Binding a helical surface on a Burkholderiales nucleotidyltransferase

The binder covered a mostly helical surface of its target, a nucleotidyltransferase from Burkholderiales, where a group of leucines lay among polar and charged side chains. The binder itself was a small protein of 82 residues. All structures and outcomes described here were computed from modelled interfaces, and none was measured.

Target sequence: MTSTTLDNLVRIGKLKSQPPSRGEFESLLNLARTLLVTVTDSKGMATESQFVLAYDAAHAASRAALRAFGYRSEDRYLVFQCLEHTIGWPPEKWRILDTCHRRRNAAEYEGNVDLPASLTAELVGLTAELIDSASGLDHMLPSD

Starting binder sequence: MPRRRVTRRERREIRRLRRLAKSIAKFLRRYARRLRREGGSEFKLYAIDSAFNLISRLEKDGDPEEVRRYFKAVKAILPQVV

Predicted starting complex, target first:
């Protein structure tokens, strides 16, 4: 069922099929962990900084999950929506990342964004969970 | 929390870290251009963009602790790229 949905997105041109790569999967997860650990190792980090780093970590881990299933997206937005089909996240979870995406884009056009501390804290927590869940996809990758 | 005064030693450290980050960014821009010409790794290009985001934060922040944190993260990414 999950493969069928992702295959439909390939058919309409929103995703591209690309064979899984253990090296790329591991590299994307390592990047995500590097970004997130910077947030979690810091005391008193500014909310905006926490948001930017946690968002980028979530995006890298979401991309890793998609690559484990043999797909890639050049659309930055789509990788979060695909989490329902890669790690089984319900819409209530991945929509939070979608909200963060929209807030980040608004900041790009306006140059200054009021990022709620509660949303940022939720993003940091979800990103940690996302990395753990995506790491569990390791069993799907070809052995080297 | 109120921002404390930055000491003269801390200002020198910020300037030093920013100079190093600029050198790293210059290297990564040249390297990224080479990777694009040669059809290089998509992951490396993606990670270089992440490093640019961190360097941008490092250059804007006046808090020595934050500048050190951003620089540490940039250094952690470099072995994954190069």
């Amino acid at each position: 069922m999950t493969s069928t949905t992702l295959d439909n997105l390939v058919r309409i041109g929103k995703l591209k099929s690309q064979p899984p790569s253990r090296g790329e999967f591991e590299s994307l997860l390592n990047l995500a962990r590097t970004l997130l650990v910077t947030v979690t190792d810091s005391k008193g980090m500014a909310t905006e900084s926490q948001f930017v780093l946690a968002y980028d970590a979530a995006h890298a881990a979401s991309r890793a999950a998609l690559r484990a299933f043999g797909y890639r997206s050049e659309d930055r937005y789509l990788v979060f929506q695909c989490l329902e089909h890669t790690i089984g996240w319900p819409p209530e979870k991945w929509r939070i990342l979608d909200t963060c995406h929209r807030r980040r884009n608004a900041a790009e056009y306006e140059g200054n964004v009021d990022l709620p501390a509660s949303l940022t804290a939720e993003l940091v927590g979800l990103t940690a969970e996302l990395i753990d869940s995506a790491s569990g996809l390791d069993h799907m990758l070809p052995s080297d | 929390m109120p921002r404390r005064r930055v000491t003269r030693r801390e200002r020198r450290e910020i300037r030093r870290l920013r100079r190093l980050a600029k050198s790293i960014a210059k290297f990564l821009r040249r390297y990224a251009r080479r990777l694009r010409r040669e059809g290089g790794s998509e992951f490396k290009l993606y990670a270089i963009d992440s490093a640019f985001n961190l360097i941008s934060r490092l250059e804007k922040d006046g808090d020595p602790e934050e500048v050190r944190r951003y620089f540490k993260a940039v250094k952690a990414i470099l072995p994954q790229v190069v």

At the start, the binder's second helix laid F43, Y46 and L54 across target leucines L28, L31, L35 and L53, while binder N53 hydrogen-bonded to target D56. From the third helix, R69, I77 and Q80 rested against target S42, L31 and N30, respectively. Each trial made one change to the binder and was compared with the baseline, meaning the best design up to that point.

1. A73->L, in the third helix, was predicted to be severely damaging. The alanine had only grazed target T34 and T38, and with leucine the binder could not be placed reliably on the target. A light contact need not mean spare room: the branched side chain may have been too large for the gap between the helices.

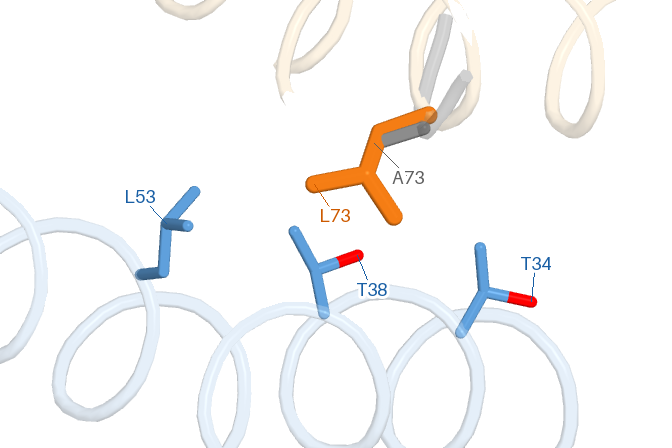
A73->L overlaid on the earlier pose near target T34, T38 and L53, with the old side chain gray, the new one orange and target residues blue. Here and below, any dashes link polar atoms that lie close in one sampled model; the text goes by what most predictions agree on, which may be fewer bonds.

2. With L54->R, in the second helix, the binder was predicted to bind far more weakly. The leucine had nestled against target L35 and L53, whereas the arginine variant had no convincing binding arrangement. A likely reason was the cost of drawing a charged group out of water and into a hydrocarbon patch.

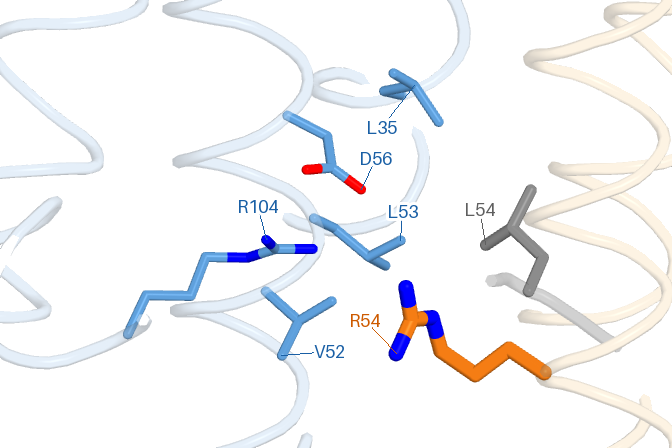
L54->R overlaid on the earlier pose, with target L35, V52, L53, D56 and R104.

3. A73->H was predicted to be highly damaging. It put a polar ring where a methyl group had brushed target T34 and T38, and the modelled complex became uncertain. Histidine can hydrogen-bond to threonine, but its bulk presumably mattered more here.

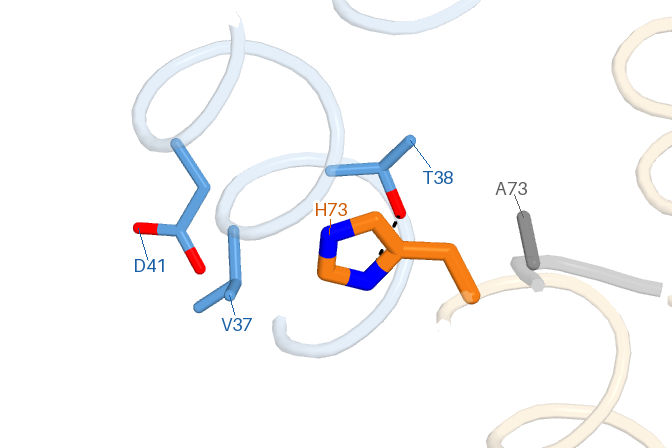
A73->H beside target V37, T38 and D41.

4. M1->G, in the loop at the binder's N terminus, gave a design predicted to bind much more tightly, and it became the baseline. Neither methionine nor glycine kept a steady contact with the target. Elsewhere, binder R57 gained packing against target V52, and binder E66 settled against target A46 and hydrogen-bonded to its backbone, while binder L54 lost contact with target L35. Glycine removes a hydrophobic side chain and frees the backbone, but these indirect differences did not clearly explain so large a gain.

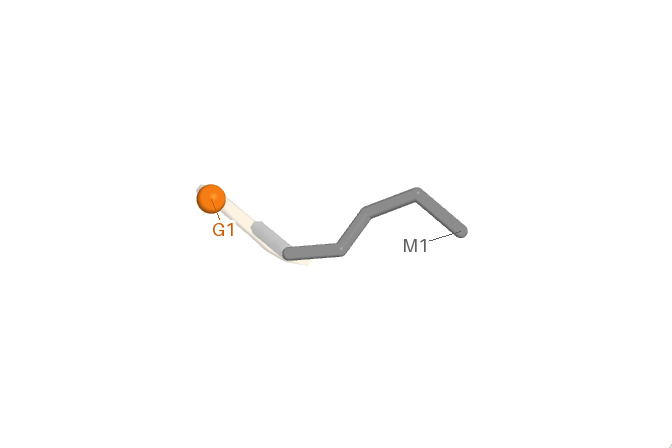
M1->G with the old binder overlaid on the new pose and no target residue near enough to draw.

5. Q80->E, near the end of the third helix, was predicted to be strongly damaging. In the new baseline, the glutamine hydrogen-bonded to target T34 and the backbone of target L31. Glutamate, in a shifted pose, instead bonded to target S27 and lay against S27 and L31. Binder R69 reached target D41, but binder Y46 lost its packing with target L28 and R63, as did binder R57 with target V52. A carboxylate cannot donate hydrogen bonds as an amide does, which may have prompted the rearrangement.

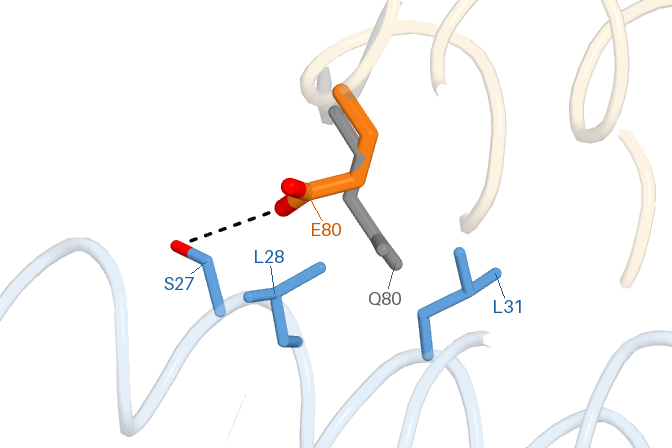
Q80->E near target S27, L28 and L31, with the old binder overlaid on the new pose.

6. After A73->S, the binder was predicted to bind much more weakly. The alanine had lightly touched target T38 and L53, and serine formed a hydrogen bond to T38. The binder moved, however, and its F43 left target L31. Its E42 lost a salt bridge to target R72, though it also escaped the like charge of target E24. The new hydrogen bond apparently did not repay the disturbance along the neighbouring helix.

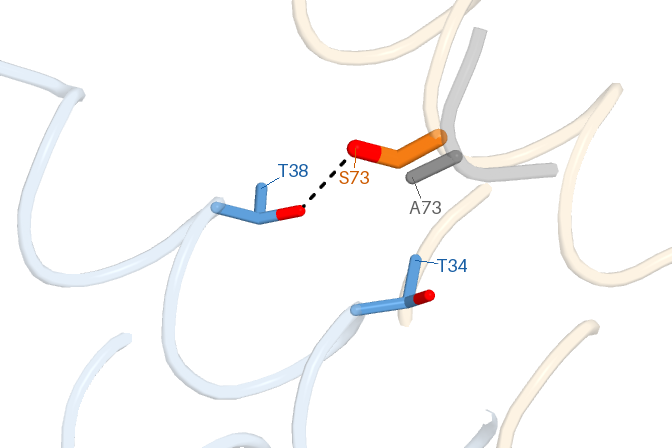
A73->S near target T34 and T38, with the old binder overlaid on the new pose.

7. I77->V, in the third helix, was predicted to be very damaging. Both side chains packed against target L31, valine being shorter by one carbon. Binder F43 exchanged target L31 for E24, and binder E66 lost its hold on target A46, although binder S50 and L54 gained contact with target L31 and L35, respectively. The extra carbon may have supported a closer fit around L31, but this mixed exchange only partly accounted for the penalty.

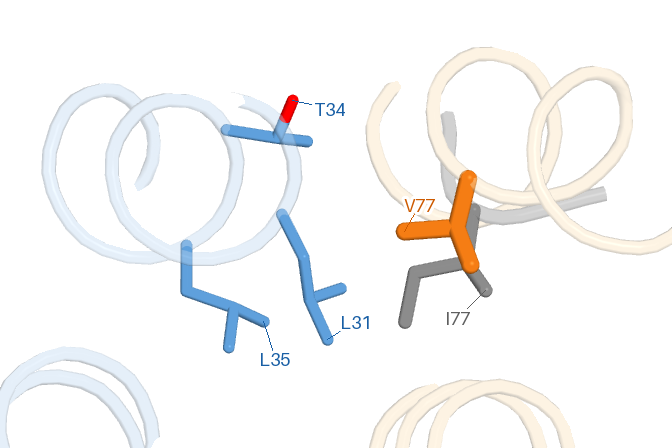
I77->V beside target L31, T34 and L35.

8. R57->L, in the second helix, was predicted to be tolerated, with no clear gain, and was not carried forward. Arginine had formed a salt bridge with target E48 and leaned on V52, while leucine lay against target S49 and L53. As the pose shifted, binder E42 paired with target R63 and moved away from E24, and binder Y46 traded packing with target L28 and a bond to the A60 backbone for contacts with target D56. Gains and losses seemed to cancel.

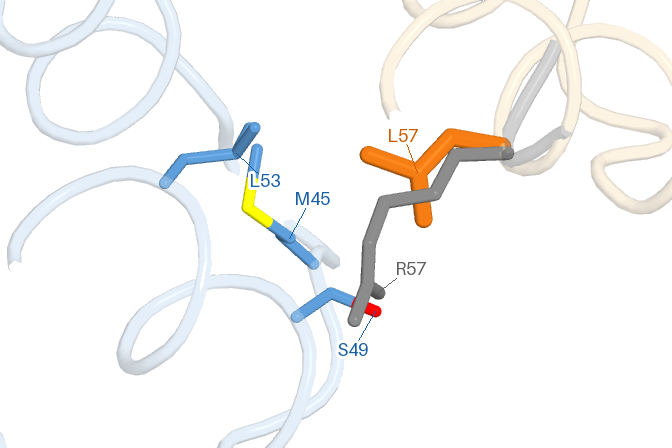
R57->L near target M45, S49 and L53, with the old binder overlaid on the new pose.

9. The A73->M variant was predicted to bind far more weakly. Alanine's faint contacts with target T38 and L53 gave way to a complex too uncertain to interpret. Methionine is unbranched and flexible, so the result suggested that even an adaptable side chain of this size could not fit.

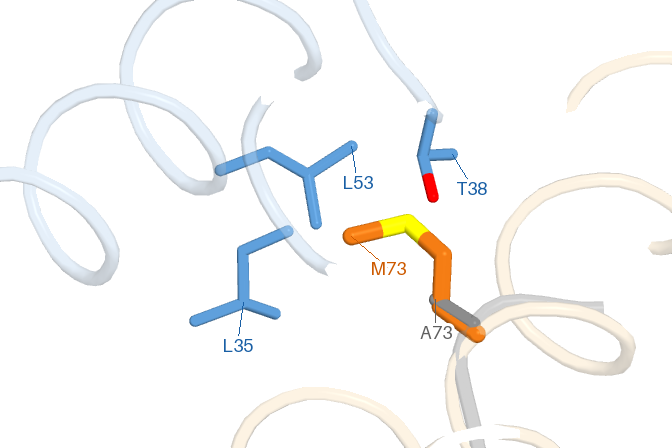
A73->M overlaid on the earlier pose, with target L35, T38 and L53.

10. L54->P was predicted to be severely damaging. The baseline leucine sat against target L53, and no dependable pose emerged with proline. Proline lacks the backbone NH needed for helical hydrogen bonding, so it probably distorted the second helix as well as removing the leucine's packing.

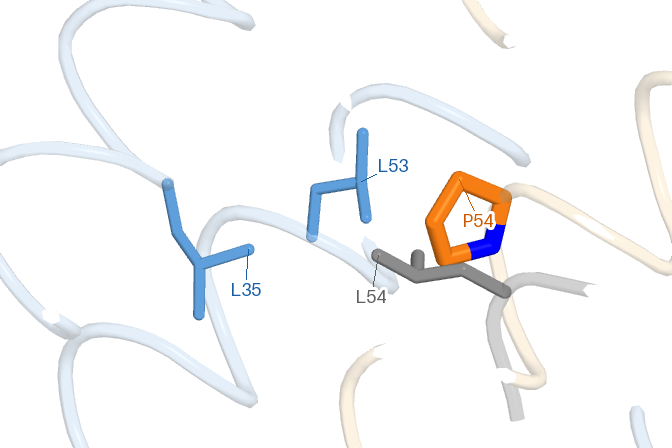
L54->P beside target L35 and L53.

11. With E42->F, early in the second helix, the design was predicted to bind much more weakly. The glutamate had been close to the like charge of target E24 but had also formed a salt bridge with target R72. Phenylalanine removed the charge behind both interactions, and the binder's position became doubtful. This charged edge of the site appeared poorly suited to a nonpolar ring.

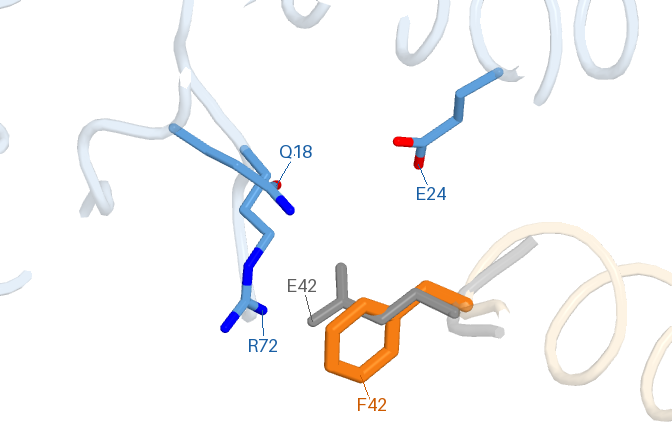
E42->F overlaid on the earlier pose, with target Q18, E24 and R72.

12. F43->S, at the next position, was predicted to be highly damaging. The ring had covered target S27, L28 and L31. Serine kept contact with L28 and made hydrogen bonds to target E24, including through the backbone. Binder S41 also bonded to E24, and binder A47 and A73 gained packing with target L31 and T38, while binder Y46 lost its bond to the target A60 backbone. The added polar contacts, which must compete with water, were probably a poor substitute for burying a ring against leucines.

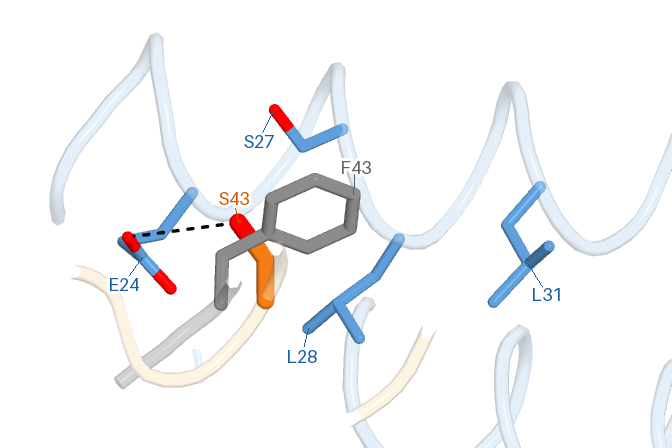
F43->S beside target E24, S27, L28 and L31.

13. L54->F produced a binder predicted to bind far more weakly. Leucine had packed against target L53, but the phenylalanine variant could not be positioned with confidence. Taken with arginine and proline, this suggested that the position needed leucine's size and shape as well as its hydrophobicity.

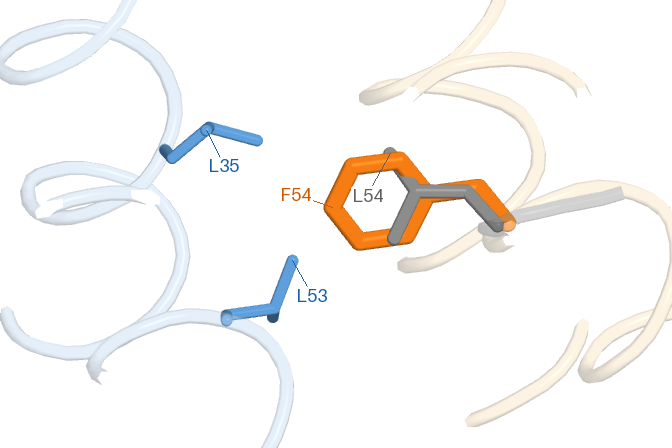
L54->F overlaid on the earlier pose, with target L35 and L53.

14. Y46->E, in the second helix, was predicted to be advantageous, and it joined M1->G in the baseline. Tyrosine had spread over target L28, L31, H59, A60 and R63, hydrogen-bonding to H59 and the A60 backbone. Glutamate preserved those bonds and the packing with L31 and A60, and added a salt bridge to R63. Binder E42 also paired with target R63, while binder S50 and N53 gained packing with target L35 and V52. The contacts of binder R57 with target V52 and binder E66 with target A46 disappeared. Matching the arginine's charge plausibly outweighed the loss of aromatic surface.

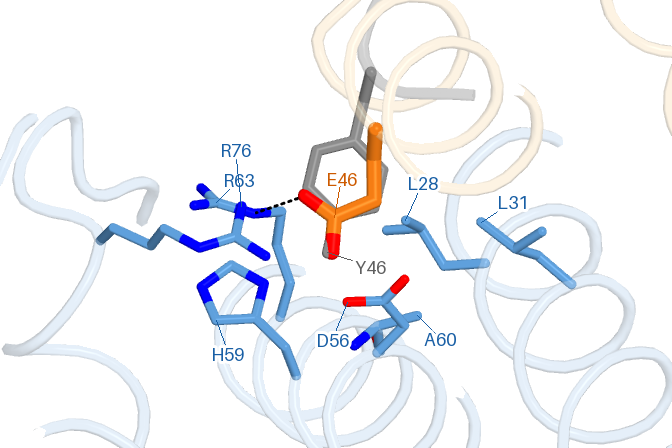
Y46->E among target L28, L31, D56, H59, A60, R63 and R76.

15. E66->N, in the third helix, was predicted to be tolerated but about neutral, so the baseline kept glutamate. That residue had hydrogen-bonded to target S42 and rested on M45, whereas the shorter asparagine bonded to the backbone of target K43 in the same loop. Binder R69 shifted its packing from target T38 to D41, and binder Y70 picked up T38. The loop seemed able to accept either polar partner.

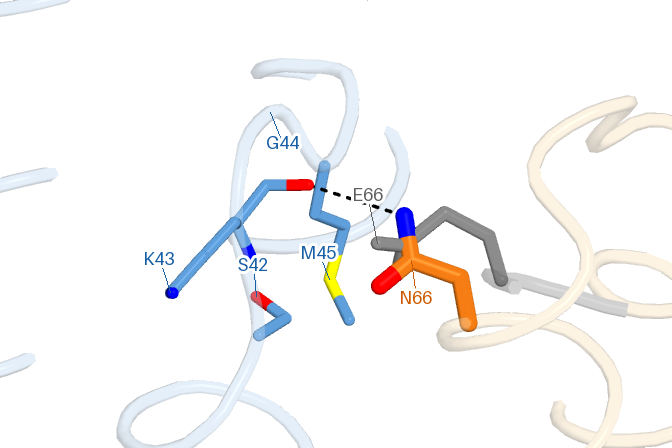
E66->N beside target S42, K43, G44 and M45.

16. Y70->F, one turn further along, was predicted to be strongly damaging. Tyrosine had lain against target M45 and L53. Without the hydroxyl, the ring kept M45 but met target T38 in place of L53. Binder R57 lost its salt bridge to target E48, while binder R69 gained packing with target D41. The hydroxyl had shown no hydrogen bond to the target, so any role in orienting the ring remained conjecture.

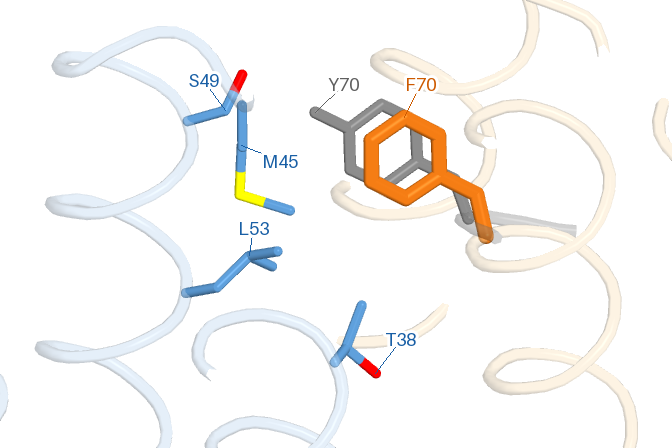
Y70->F beside target T38, M45, S49 and L53.

17. A73->L, now on the baseline carrying M1->G + Y46->E, again gave a design predicted to bind much more weakly. Alanine sat directly against target T38 in this baseline, and leucine left no trustworthy arrangement of the complex. The retained changes had apparently opened no extra room here.

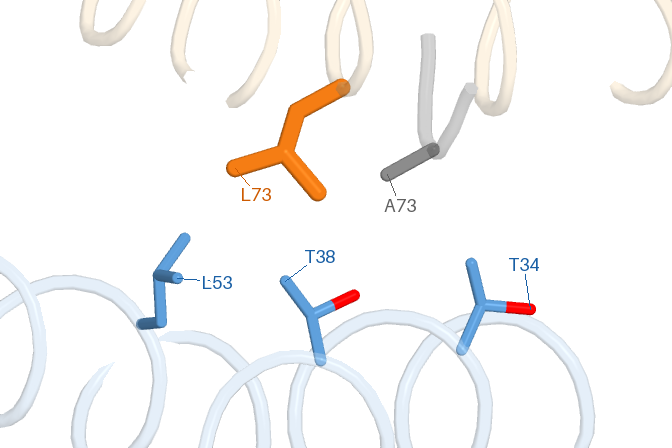
A73->L overlaid on the earlier pose, with target T34, T38 and L53.

18. K75->E, in the third helix, was predicted to be tolerated, leaving binding essentially unchanged, and it was not retained. Neither side chain engaged the target consistently, which probably explained why even a charge reversal mattered so little.

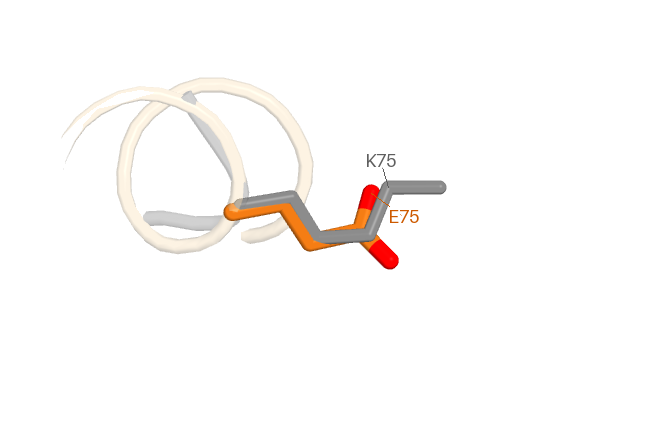
K75->E, with no target residue near enough to draw.

The best design overall carried M1->G + Y46->E. Its interface was modelled with confidence, and it was predicted to bind much more tightly than the starting binder.

Final binder sequence: GPRRRVTRRERREIRRLRRLAKSIAKFLRRYARRLRREGGSEFKLEAIDSAFNLISRLEKDGDPEEVRRYFKAVKAILPQVV

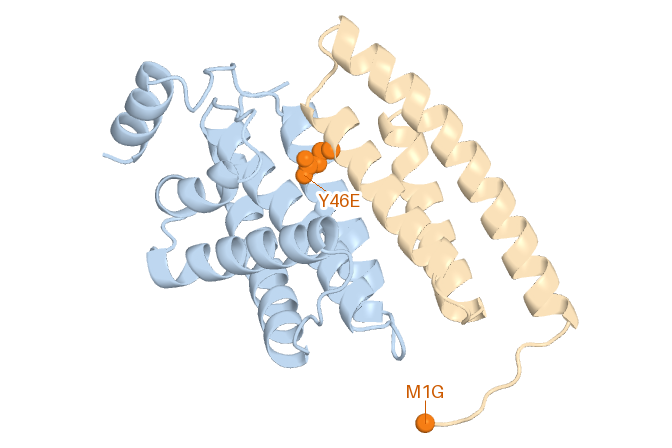
The whole final complex, with the target pale blue, the binder pale orange and the changes M1->G + Y46->E as orange spheres.

Against this target, the predictions favored a closely fitted hydrophobic centre: binder F43 over target L28 and L31, I77 against target L31, L54 against target L35 and L53, and Y70 against target M45 and L53. Even conservative replacements at 54, 70 and 77 were costly. Opposite target T38, they favored a small, nonpolar alanine at binder position 73.

Around that centre, they favored glutamates at binder positions 42 and 46, facing target R63, R72 and H59. Position 57 accepted arginine or leucine, position 66 glutamate or asparagine, and position 75, away from the interface, either charge. Glycine was preferred at position 1, for reasons the contacts left unclear. The changes to avoid, according to the predictions, were bulk or a hydroxyl at 73, a charge, proline or aromatic ring at 54, a nonpolar ring at 42, glutamate for glutamine at 80, and trading the ring at 43 for hydrogen bonds.